# Minibinder design against a Marinomonas DUF427 domain-containing protein

Target sequence (from an unclassified Marinomonas, possibly one domain of the protein): MLKKAPGFIDNPLHKIVITPSNTTAKVSYEGHVIAMSSHLLILDEAGLSKVVYIPVKDIKMSLLAENQHKTYCPYKGHASYWSLMLEKKTIENLAWGYKSPFLECESLINHLAFYQNKVEIELIG

Starting binder (84 residues): MEPLSPAEFEEIARLFEQGKDAEGVALLEERIGAFFRAVDALPDDSPLADHWRSNPDFAYEVLERIRENPEEAPSFLYLLRYPP

Backbone model:
């Protein structure tokens, strides 16, 4: 059973809204397609720029390698990070996800998000 | 590594609690600038600042939200401690 996020105790006005979207997202790096999905989650946190989360089943995970980097968010949980492994280069920590998010962000399980300055994210439709 | 030390976080939070919104915003902007100058001094492959280097506009986006909604500053200030 997932734990309740402690951040909302200290800061009850903080808002996270996660909404499904059928918009198609294509994630690529230098022409390499990393992900393509029409089953997105759109995370809207406190009115900041929205974050697109993509189901792992729609991500070419064979191009990614999980590393030891971890971060903590008192609203979402512990984030794990993945790097893009190309034949001649590695793009470090271009994606993150929450393997065991706090209860309020339960829907993020099995989804990854990508840093917009490290990949090309195209929204179609 | 994060834009605000615990002491800086407390100082800025106190300004907003006292209704000193302009002073809180000015101090926050100064600390974000100082933080990115410190990040620029780190080795290119340092993992310590990876999130902030990977999303350089995030901290300034948080600052803008605080400017627009100073009453929500406690919520937004935590985002400078806990990425993503």
């Amino acid at each position: 059973m997932l734990k309740k996020a402690p951040g909302f105790i200290d800061n009850p006005l903080h808002k996270i809204v996660i909404t499904p979207s059928n918009t198609t997202a294509k994630v690529s790096y230098e022409g390499h397609v990393i992900a393509m999905s029409s089953h997105l989650l759109i995370l809207d946190e406190a009115g900041l720029s929205k974050v697109v989360y993509i189901p792992v089943k729609d991500i070419k995970m064979s191009l990614l390698a999980e590393n030891q980097h971890k971060t903590y968010c008192p609203y979402k949980g512990h984030a794990s990070y993945w790097s893009l492994m190309l034949e001649k280069k590695t793009i470090e920590n271009l994606a993150w996800g929450y393997k065991s998010p706090f209860l309020e962000c339960e829907s993020l399980i099995n989804h990854l998000a990508f840093y917009q300055n490290k990949v090309e994210i195209e929204l179609i439709g | 590594m994060e834009p605000l030390s615990p002491a800086e976080f407390e100082e800025i939070a106190r300004l907003f609690e006292q209704g000193k919104d302009a002073e809180g915003v000015a101090l926050l902007e100064e600390r974000i600038g100082a933080f990115f100058r410190a990040v620029d001094a780190l080795p290119d492959d340092s993992p310590l600042a990876d999130h902030w280097r990977s999303n350089p506009d995030f901290a300034y986006e948080v600052l803008e939200r605080i400017r627009e909604n100073p009453e929500e500053a406690p919520s937004f200030l935590y985002l400078l401690r806990y990425p993503p």

The target site consisted mostly of loops, including Asn11, Leu13 and His14, the stretch from Ala46 to Ser49, Pro74 and Tyr75, and Tyr115, Asn117 and Lys118. Strands added residues such as Glu45, Tyr72 and Trp96.

All structures and outcomes here were predicted, and none came from an experiment. Mutations always refer to the binder. Each design was built on and compared with the reference, the best design up to that point. The first reference was the starting binder, which could not be placed reliably on the target.

## 1. F58N/E61M/R65E/Y78Q

This design changed Phe58, Glu61 and Arg65 in helix 3 and Tyr78 in helix 4, none of which had assignable contacts yet. The variant showed poorer predicted binding and was dropped. Its placement was also uncertain, so contacts could not explain the decline.

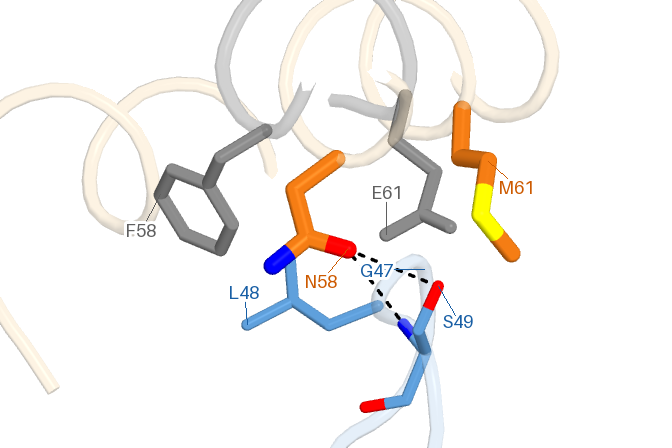
E61M and F58N with target Gly47, Leu48 and Ser49, with old side chains gray, new ones orange and target residues blue. Here and below, any dashes link polar atoms that lie close in one sampled model; a bond that most other predictions lack is treated as absent in the text.

## 2. P74S

Pro74 sat in helix 4 of the still unplaced binder. P74S left it a stronger binder in the prediction, and this design became the reference. The binder now had a defined position, with Ser74 hydrogen bonded to target Asn11. Serine offers a hydroxyl and a backbone NH that proline lacks, which may have suited this polar loop.

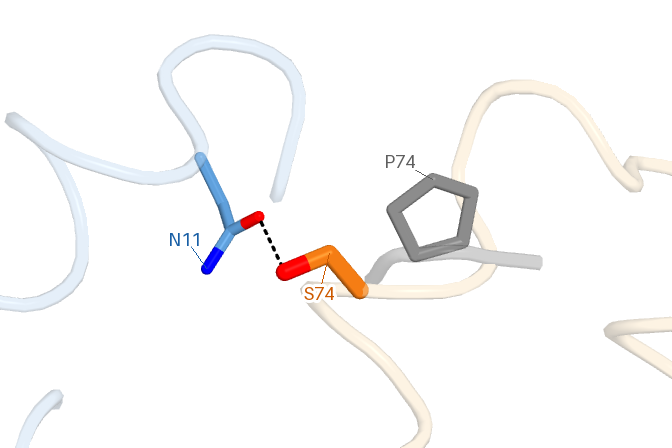
P74S with target Asn11.

## 3. S54A/P56S

In helix 3, Ser54 lay against target Tyr115 and Lys118 and made a backbone hydrogen bond to Asn117, which binder Pro56 only grazed. Honestly, the mutant looked like a large predicted improvement, and both mutations were kept.

Ala54 retained the Tyr115 contact and the backbone bond, while Ser56 had no lasting partner. Binder His51 moved its hydrogen bond from target Tyr115 to His69, and binder Asn55 bonded to Tyr115 instead. Binder Glu61 settled against target Leu48, though Ser74 lost its bond to target Asn11. A helix-friendly alanine and the loss of a proline may have reseated helix 3, but their effects were not separated.

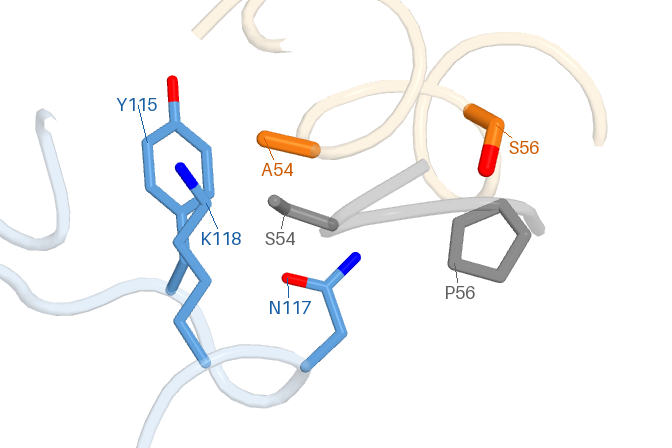
S54A and P56S with target Tyr115, Asn117 and Lys118.

## 4. A54R

Ala54 rested on target Tyr115, with its backbone bonded to Asn117. The A54R variant showed much poorer predicted binding and was discarded. Arg54 kept the backbone bond, hydrogen bonded to target His69 and Tyr115, and reached Tyr81, Asn93 and Lys118. However, binder His51 lost its own bond to His69. The long, charged side chain probably crowded a spot better suited to a small one, despite its extra contacts.

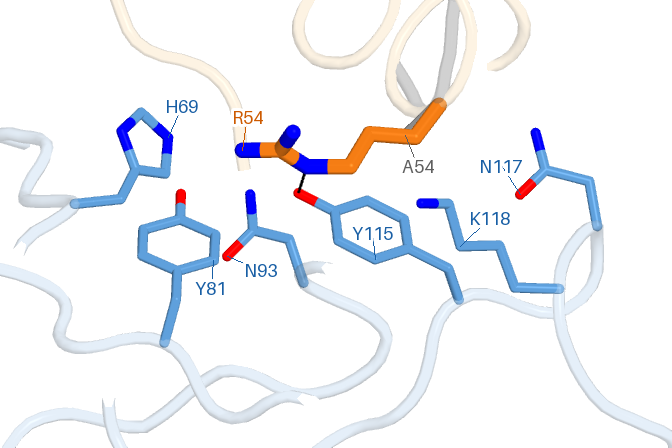
A54R with target His69, Tyr81, Asn93, Tyr115, Asn117 and Lys118.

## 5. D40E/Y78F

Asp40 in helix 2 had no regular target partner, and Tyr78 in helix 4 just brushed target Asn11. D40E/Y78F left a far weaker predicted binder, and neither mutation was kept. The complex was no longer modelled with confidence. The contacts did not explain why such conservative changes cost so much.

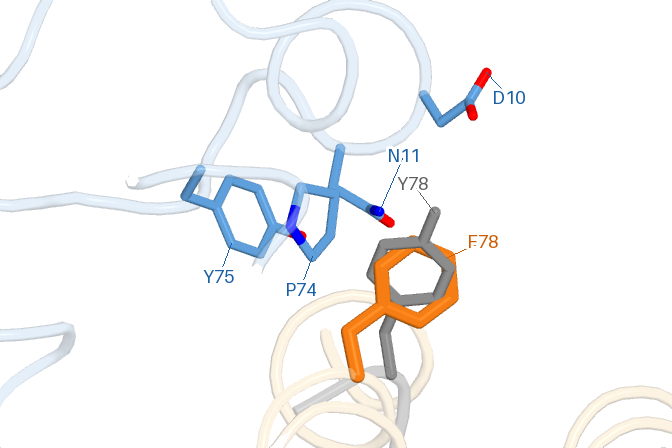
Y78F with target Asp10, Asn11, Pro74 and Tyr75.

## 6. F58A

The ring of Phe58 in helix 3 lay against target Leu48. The mutant looked like a big step backward in the prediction and was rejected. Ala58 had no persistent contact, and a new one between binder Leu79 and target Glu45 did not compensate. A methyl group was probably too small to cover the hydrophobic leucine.

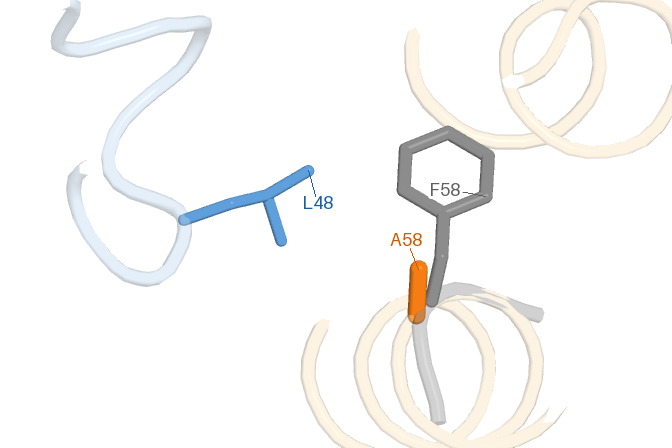
F58A with target Leu48.

## 7. H51I/L79R

His51 in helix 3 touched and hydrogen bonded to target His69, while Leu79 in helix 4 nestled against target His14 and Tyr75. The variant showed much poorer predicted binding and was dropped. It had no reliable placement. Isoleucine cannot make the side-chain hydrogen bond, and arginine brings charge to a spot that leucine had filled, so either could have been responsible.

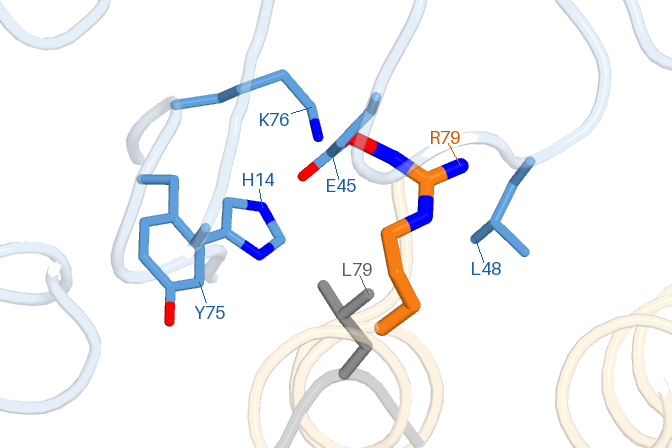
L79R with target His14, Glu45, Leu48, Tyr75 and Lys76.

## 8. D50N/E61Y/S74Y/L79G

In helix 3, Asp50 formed a salt bridge with target Lys118, and Glu61 lay along Leu48 and Ser49, hydrogen bonding to the serine's side chain and backbone. In helix 4, Ser74 skimmed target Asn11, and Leu79 met His14 and Tyr75. These mutations left the binder far weaker by prediction and were abandoned. Its position became uncertain, plausibly because both helices were disturbed at once through lost charges, added bulk and a flexible glycine.

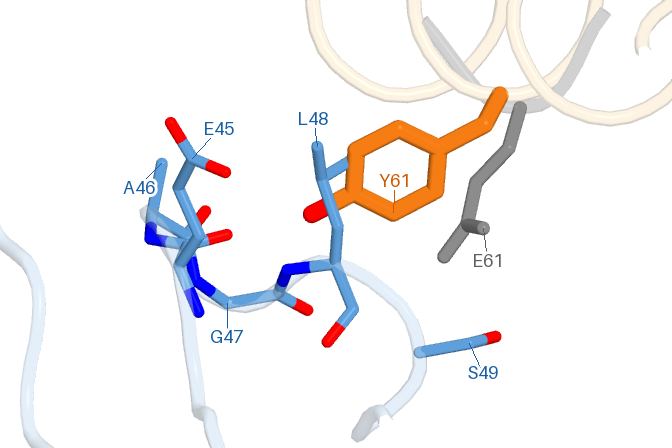
E61Y laid onto the earlier design's pose, with target Glu45, Ala46, Gly47, Leu48 and Ser49.

## 9. Y78V

Tyr78 in helix 4 made only glancing contact with target Asn11. Honestly, the Y78V mutant looked like a predicted improvement, and it became the reference. Val78 tucked against target Pro74 and Tyr75, and binder Leu79 gained contact with target Glu45. The compact nonpolar side chain probably fitted against the proline and tyrosine rings better than a long aromatic one.

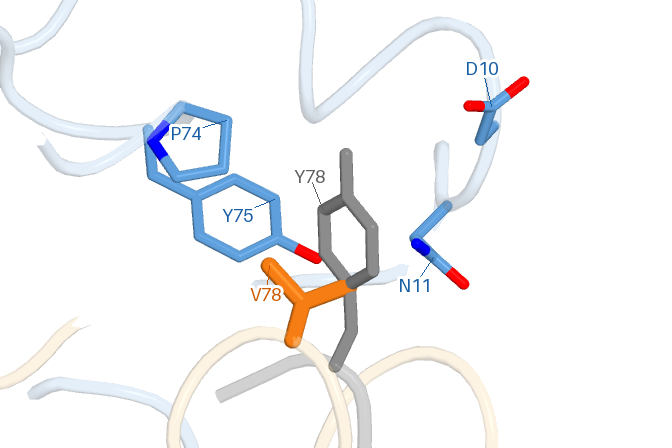
Y78V with target Asp10, Asn11, Pro74 and Tyr75.

## 10. H51S/R53L/F76L/V78S

In helix 3, His51 bonded to target His69, and the Arg53 backbone to target Asn117. In helix 4, Phe76 covered target Ala46, and Val78 met target Pro74 and Tyr75. The variant showed much poorer predicted binding and was not kept.

Ser51 only grazed target Tyr115, Leu53 lost contact, and Leu76 hardly reached target Ala46, although Ser78 hydrogen bonded to target Tyr75. Binder Ala54 and Asn55 also let go of their partners. This loosening of helix 3 likely outweighed new contacts from binder Arg65 to target Gly47 and from binder Ser75 to target His14.

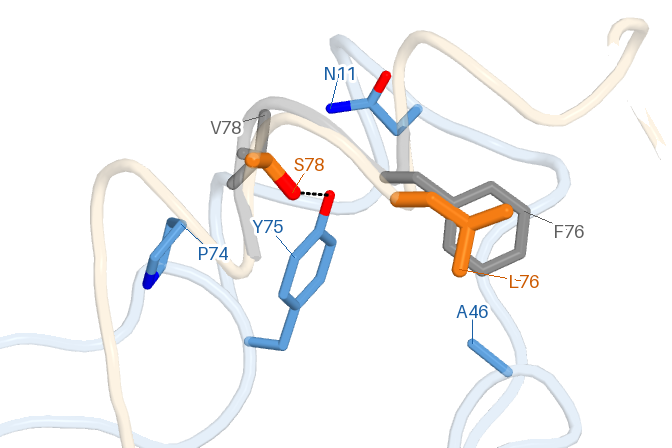
V78S and F76L with target Asn11, Ala46, Pro74 and Tyr75.

## 11. E72Y

Glu72, in the loop before helix 4, had no consistent contact with the target. E72Y left a far weaker predicted binder and was set aside. The variant could not be placed confidently, and with no direct contact to lose at this position, the reason was unclear.

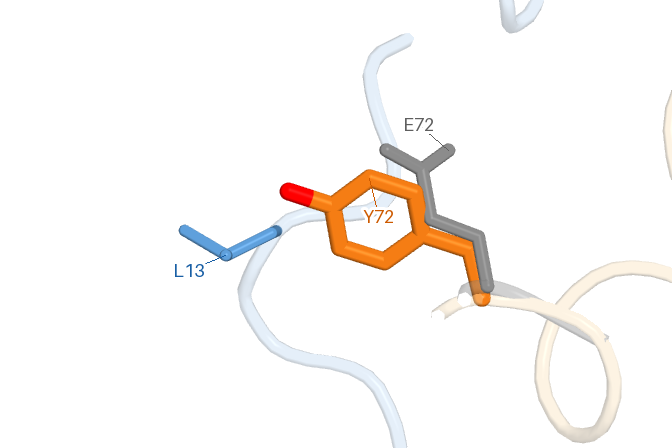
E72Y laid onto the earlier design's pose, with target Leu13.

## 12. F58L

Phe58 in helix 3 still leaned on target Leu48. In the prediction, the F58L mutant looked like a wash, so the reference stayed. Leu58 touched Leu48 only lightly. Given the result with alanine, this suggested that the position needed some hydrophobic bulk but not necessarily a ring.

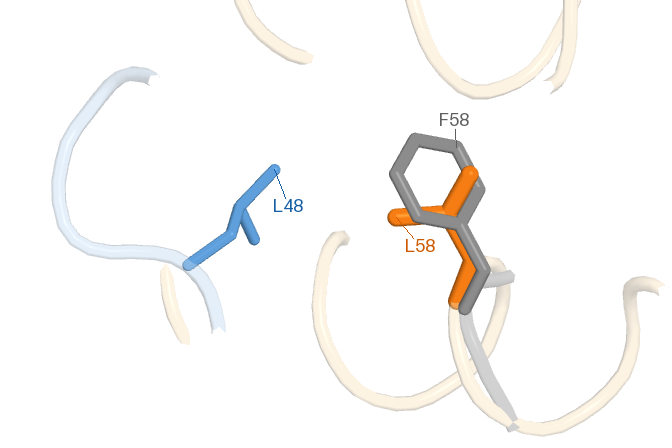
F58L with target Leu48.

## 13. S75Y/F76P/L79V/P84A

In helix 4, Ser75 hydrogen bonded to target Asn11 through its backbone and also to His14. Phe76 covered target Ala46, and Leu79 touched target His14, Glu45 and Tyr75. The C-terminal Pro84 rested on target Trp96. The variant showed poorer predicted binding and was dropped.

Binder Tyr75 met target Leu13 in place of the serine's bonds, Pro76 made no lasting contact, and Val79 kept only target His14. Ala84 stayed on target Trp96 and added a backbone bond to Tyr98, but binder Tyr82 lost target Tyr72. A weakened hold by helix 4 was the likely cause.

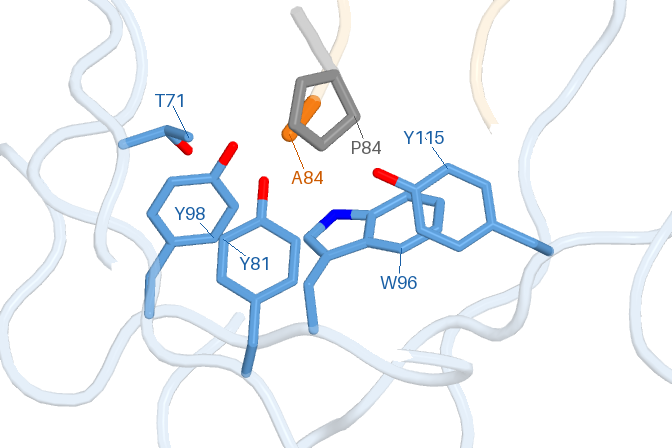
P84A with target Thr71, Tyr81, Trp96, Tyr98 and Tyr115.

## 14. N55F/F58Q/V62T/P84N

In helix 3, Asn55 bonded to target Tyr115, and Phe58 and Val62 both contacted target Leu48. Pro84 lay on target Trp96. The mutations left a much weaker predicted binder and were rejected.

The binder shifted on the target. Phe55 found no partner, Gln58 bonded to the backbone of target Leu48, and Thr62 still touched that leucine. Asn84 stayed on target Trp96 and hydrogen bonded to Lys76, Tyr81, Tyr98 and Tyr115, but binder His51 and Arg53 lost their bonds. The new polar contacts apparently could not replace the original seating of helix 3.

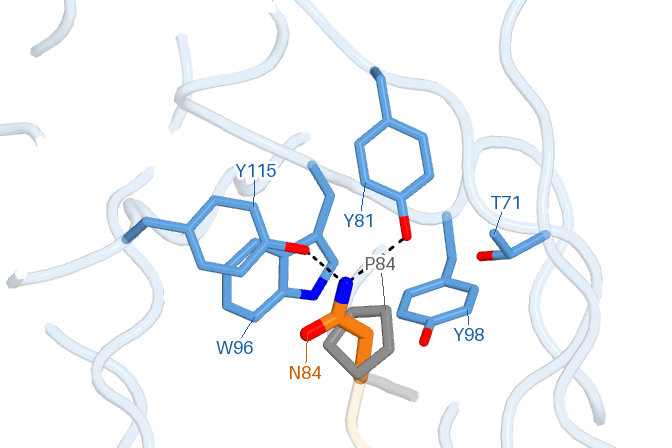
P84N with target Thr71, Tyr81, Trp96, Tyr98 and Tyr115.

## 15. A13F/E72Y

Neither Ala13 in helix 1 nor the loop residue Glu72 had a regular target partner. Honestly, this mutant looked like a large predicted step backward, and it was discarded. Phe13 made no steady contact, while binder Tyr72 reached target Leu13 and Arg65 bonded to the backbone of target Gly47. Binder His51, Val62 and Leu79 lost packing against target His69, Leu48 and Glu45, respectively, which may have outweighed those gains.

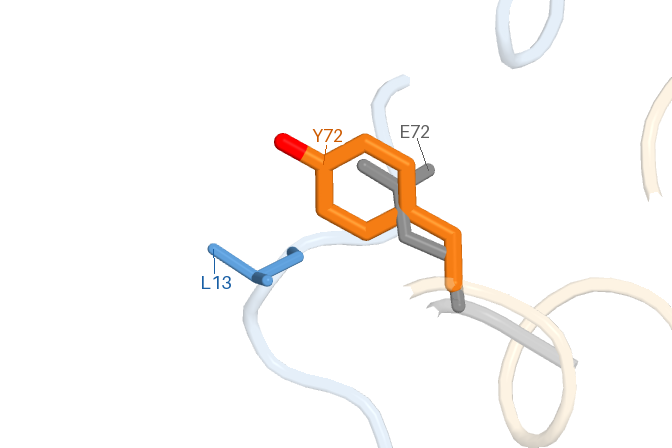
E72Y with target Leu13.

## 16. F9Y/E17R/E72Y/F76Y

Phe9 and Glu17 in helix 1 and Glu72 in the loop had no lasting target contacts, while Phe76 in helix 4 covered target Ala46. The variant showed better predicted binding, and all four mutations were carried forward.

Tyr9 and Arg17 stayed out of the interface, and binder Tyr72 lay against target Leu13. Tyr76 kept the Ala46 contact and added a hydrogen bond to its backbone. That bond was a plausible source of the gain, since E72Y had fared badly in designs 11 and 15, but F76Y was never tested alone.

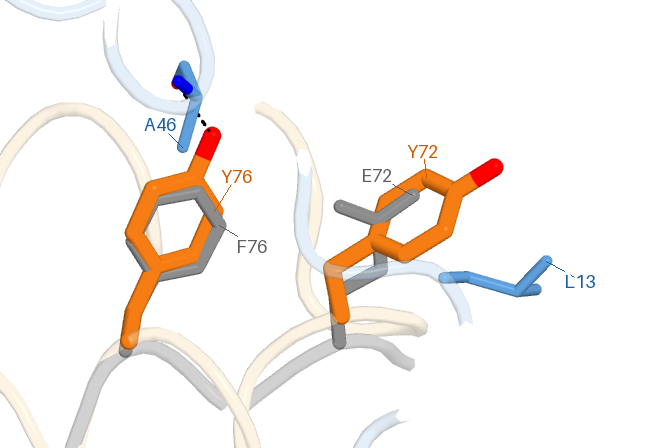
F76Y and E72Y with target Leu13 and Ala46.

## 17. E61L/V78I

Glu61 in helix 3 lay along target Leu48 and Ser49 and hydrogen bonded to the serine. Val78 in helix 4 sat against target Pro74 and Tyr75. E61L/V78I left the binder far weaker in the prediction and was not kept.

Leu61 preserved the packing without the hydrogen bonds, and Ile78 only skimmed target Asn11, His14 and Tyr75. Binder Ser74 and Ser75 lost their bonds to target Asn11. The missing carboxylate, a nudge to helix 4 from the larger isoleucine, or both could have accounted for the decline.

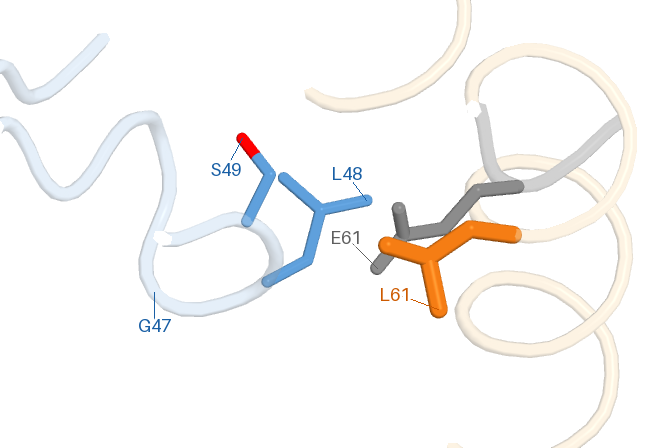
E61L with target Gly47, Leu48 and Ser49.

## 18. V78L/Y82S

Val78 contacted target Pro74 and Tyr75, and Tyr82 in the binder's tail spanned target Tyr72, Cys73 and Pro74. The mutant looked like a major predicted setback and was dropped. No dependable placement emerged. Both changes bore on the surface around target Pro74, where serine could hardly replace a ring and leucine may have fitted less well than valine.

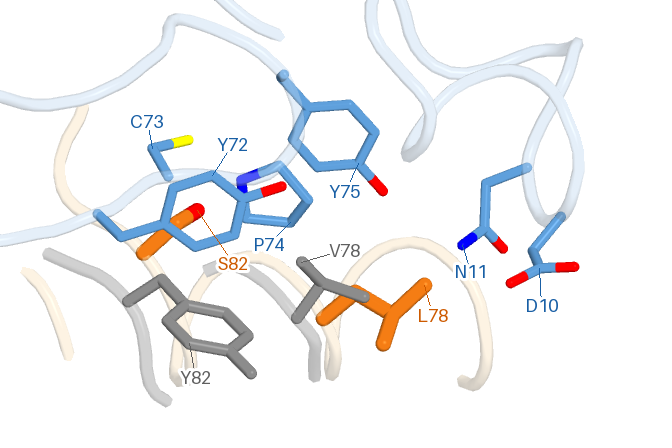
Y82S and V78L laid onto the earlier design's pose, with target Asp10, Asn11, Tyr72, Cys73, Pro74 and Tyr75.

## 19. R53K/A54E/E61S/S74H

In helix 3, the backbones of Arg53 and Ala54 bonded to target Asn117, Ala54 touched Tyr115, and Glu61 bonded to Ser49. In helix 4, Ser74 again had a hydrogen bond to target Asn11. The variant showed much poorer predicted binding and was rejected. Its position on the target was unresolved. Enlarging residues 54 and 74 and shortening residue 61 could each have contributed.

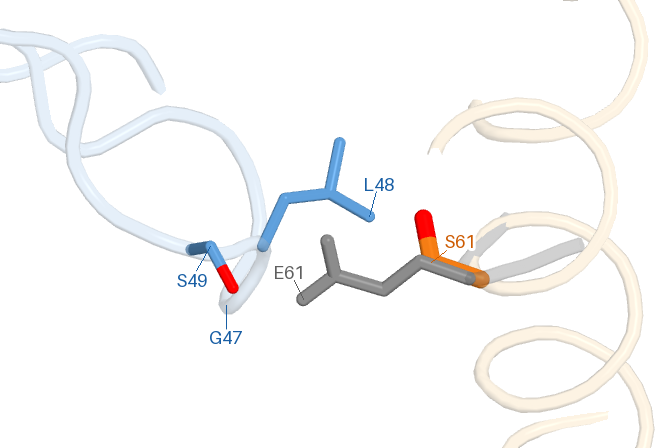
E61S laid onto the earlier design's pose, with target Gly47, Leu48 and Ser49.

## The final design

Design 16 was the best overall, with a confidently modelled interface and far better predicted binding than the starting binder. It carried F9Y/E17R/S54A/P56S/E72Y/P74S/F76Y/Y78V.

Final sequence: MEPLSPAEYEEIARLFRQGKDAEGVALLEERIGAFFRAVDALPDDSPLADHWRANSDFAYEVLERIRENPEYASSYLVLLRYPP

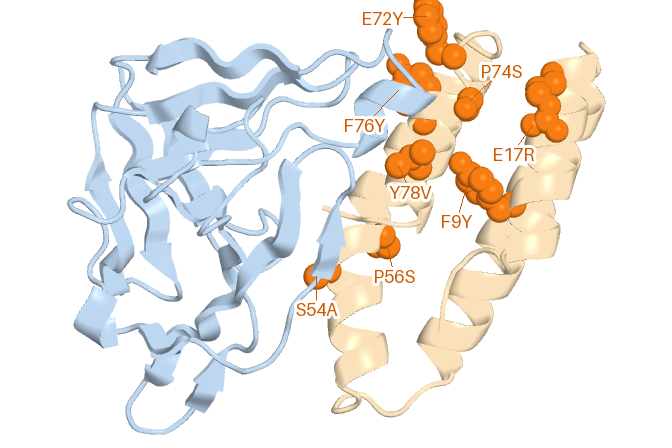
The whole final complex, with the target pale blue, the binder pale orange and side chains that differ from the start as orange spheres.

## What the target wants from a binder

Along helix 3, the predictions favored a small residue at binder position 54, beside target Tyr115 and Asn117, and a sizeable hydrophobic one (Phe or Leu) at 58, facing target Leu48 alongside binder Val62. Polar side chains surrounded these: binder Asp50 paired with target Lys118, His51 with His69, Asn55 with Tyr115, Glu61 with Ser49, and Arg65 with the Gly47 backbone.

Along helix 4, they favored serines at 74 and 75 for target Asn11 and His14, a tyrosine at 76 for target Ala46, a compact valine at 78 for target Pro74 and Tyr75, and a leucine at 79 for target His14, Glu45 and Tyr75. In the tail, binder Tyr82 covered target Tyr72 through Pro74, and Pro84 met target Trp96. Single mutations supported the choices at 54, 58, 74 and 78, while the rest depended on modelled contacts and combined changes.

The predictions disfavored a long, charged side chain at 54, a very small one at 58, and combinations that stripped the hydrogen bonds of His51 or Glu61. Tyrosine at 72 reached target Leu13 but was favored only together with the other mutations of design 16. New contacts generally did not pay off when they came at the expense of the existing hold of either helix.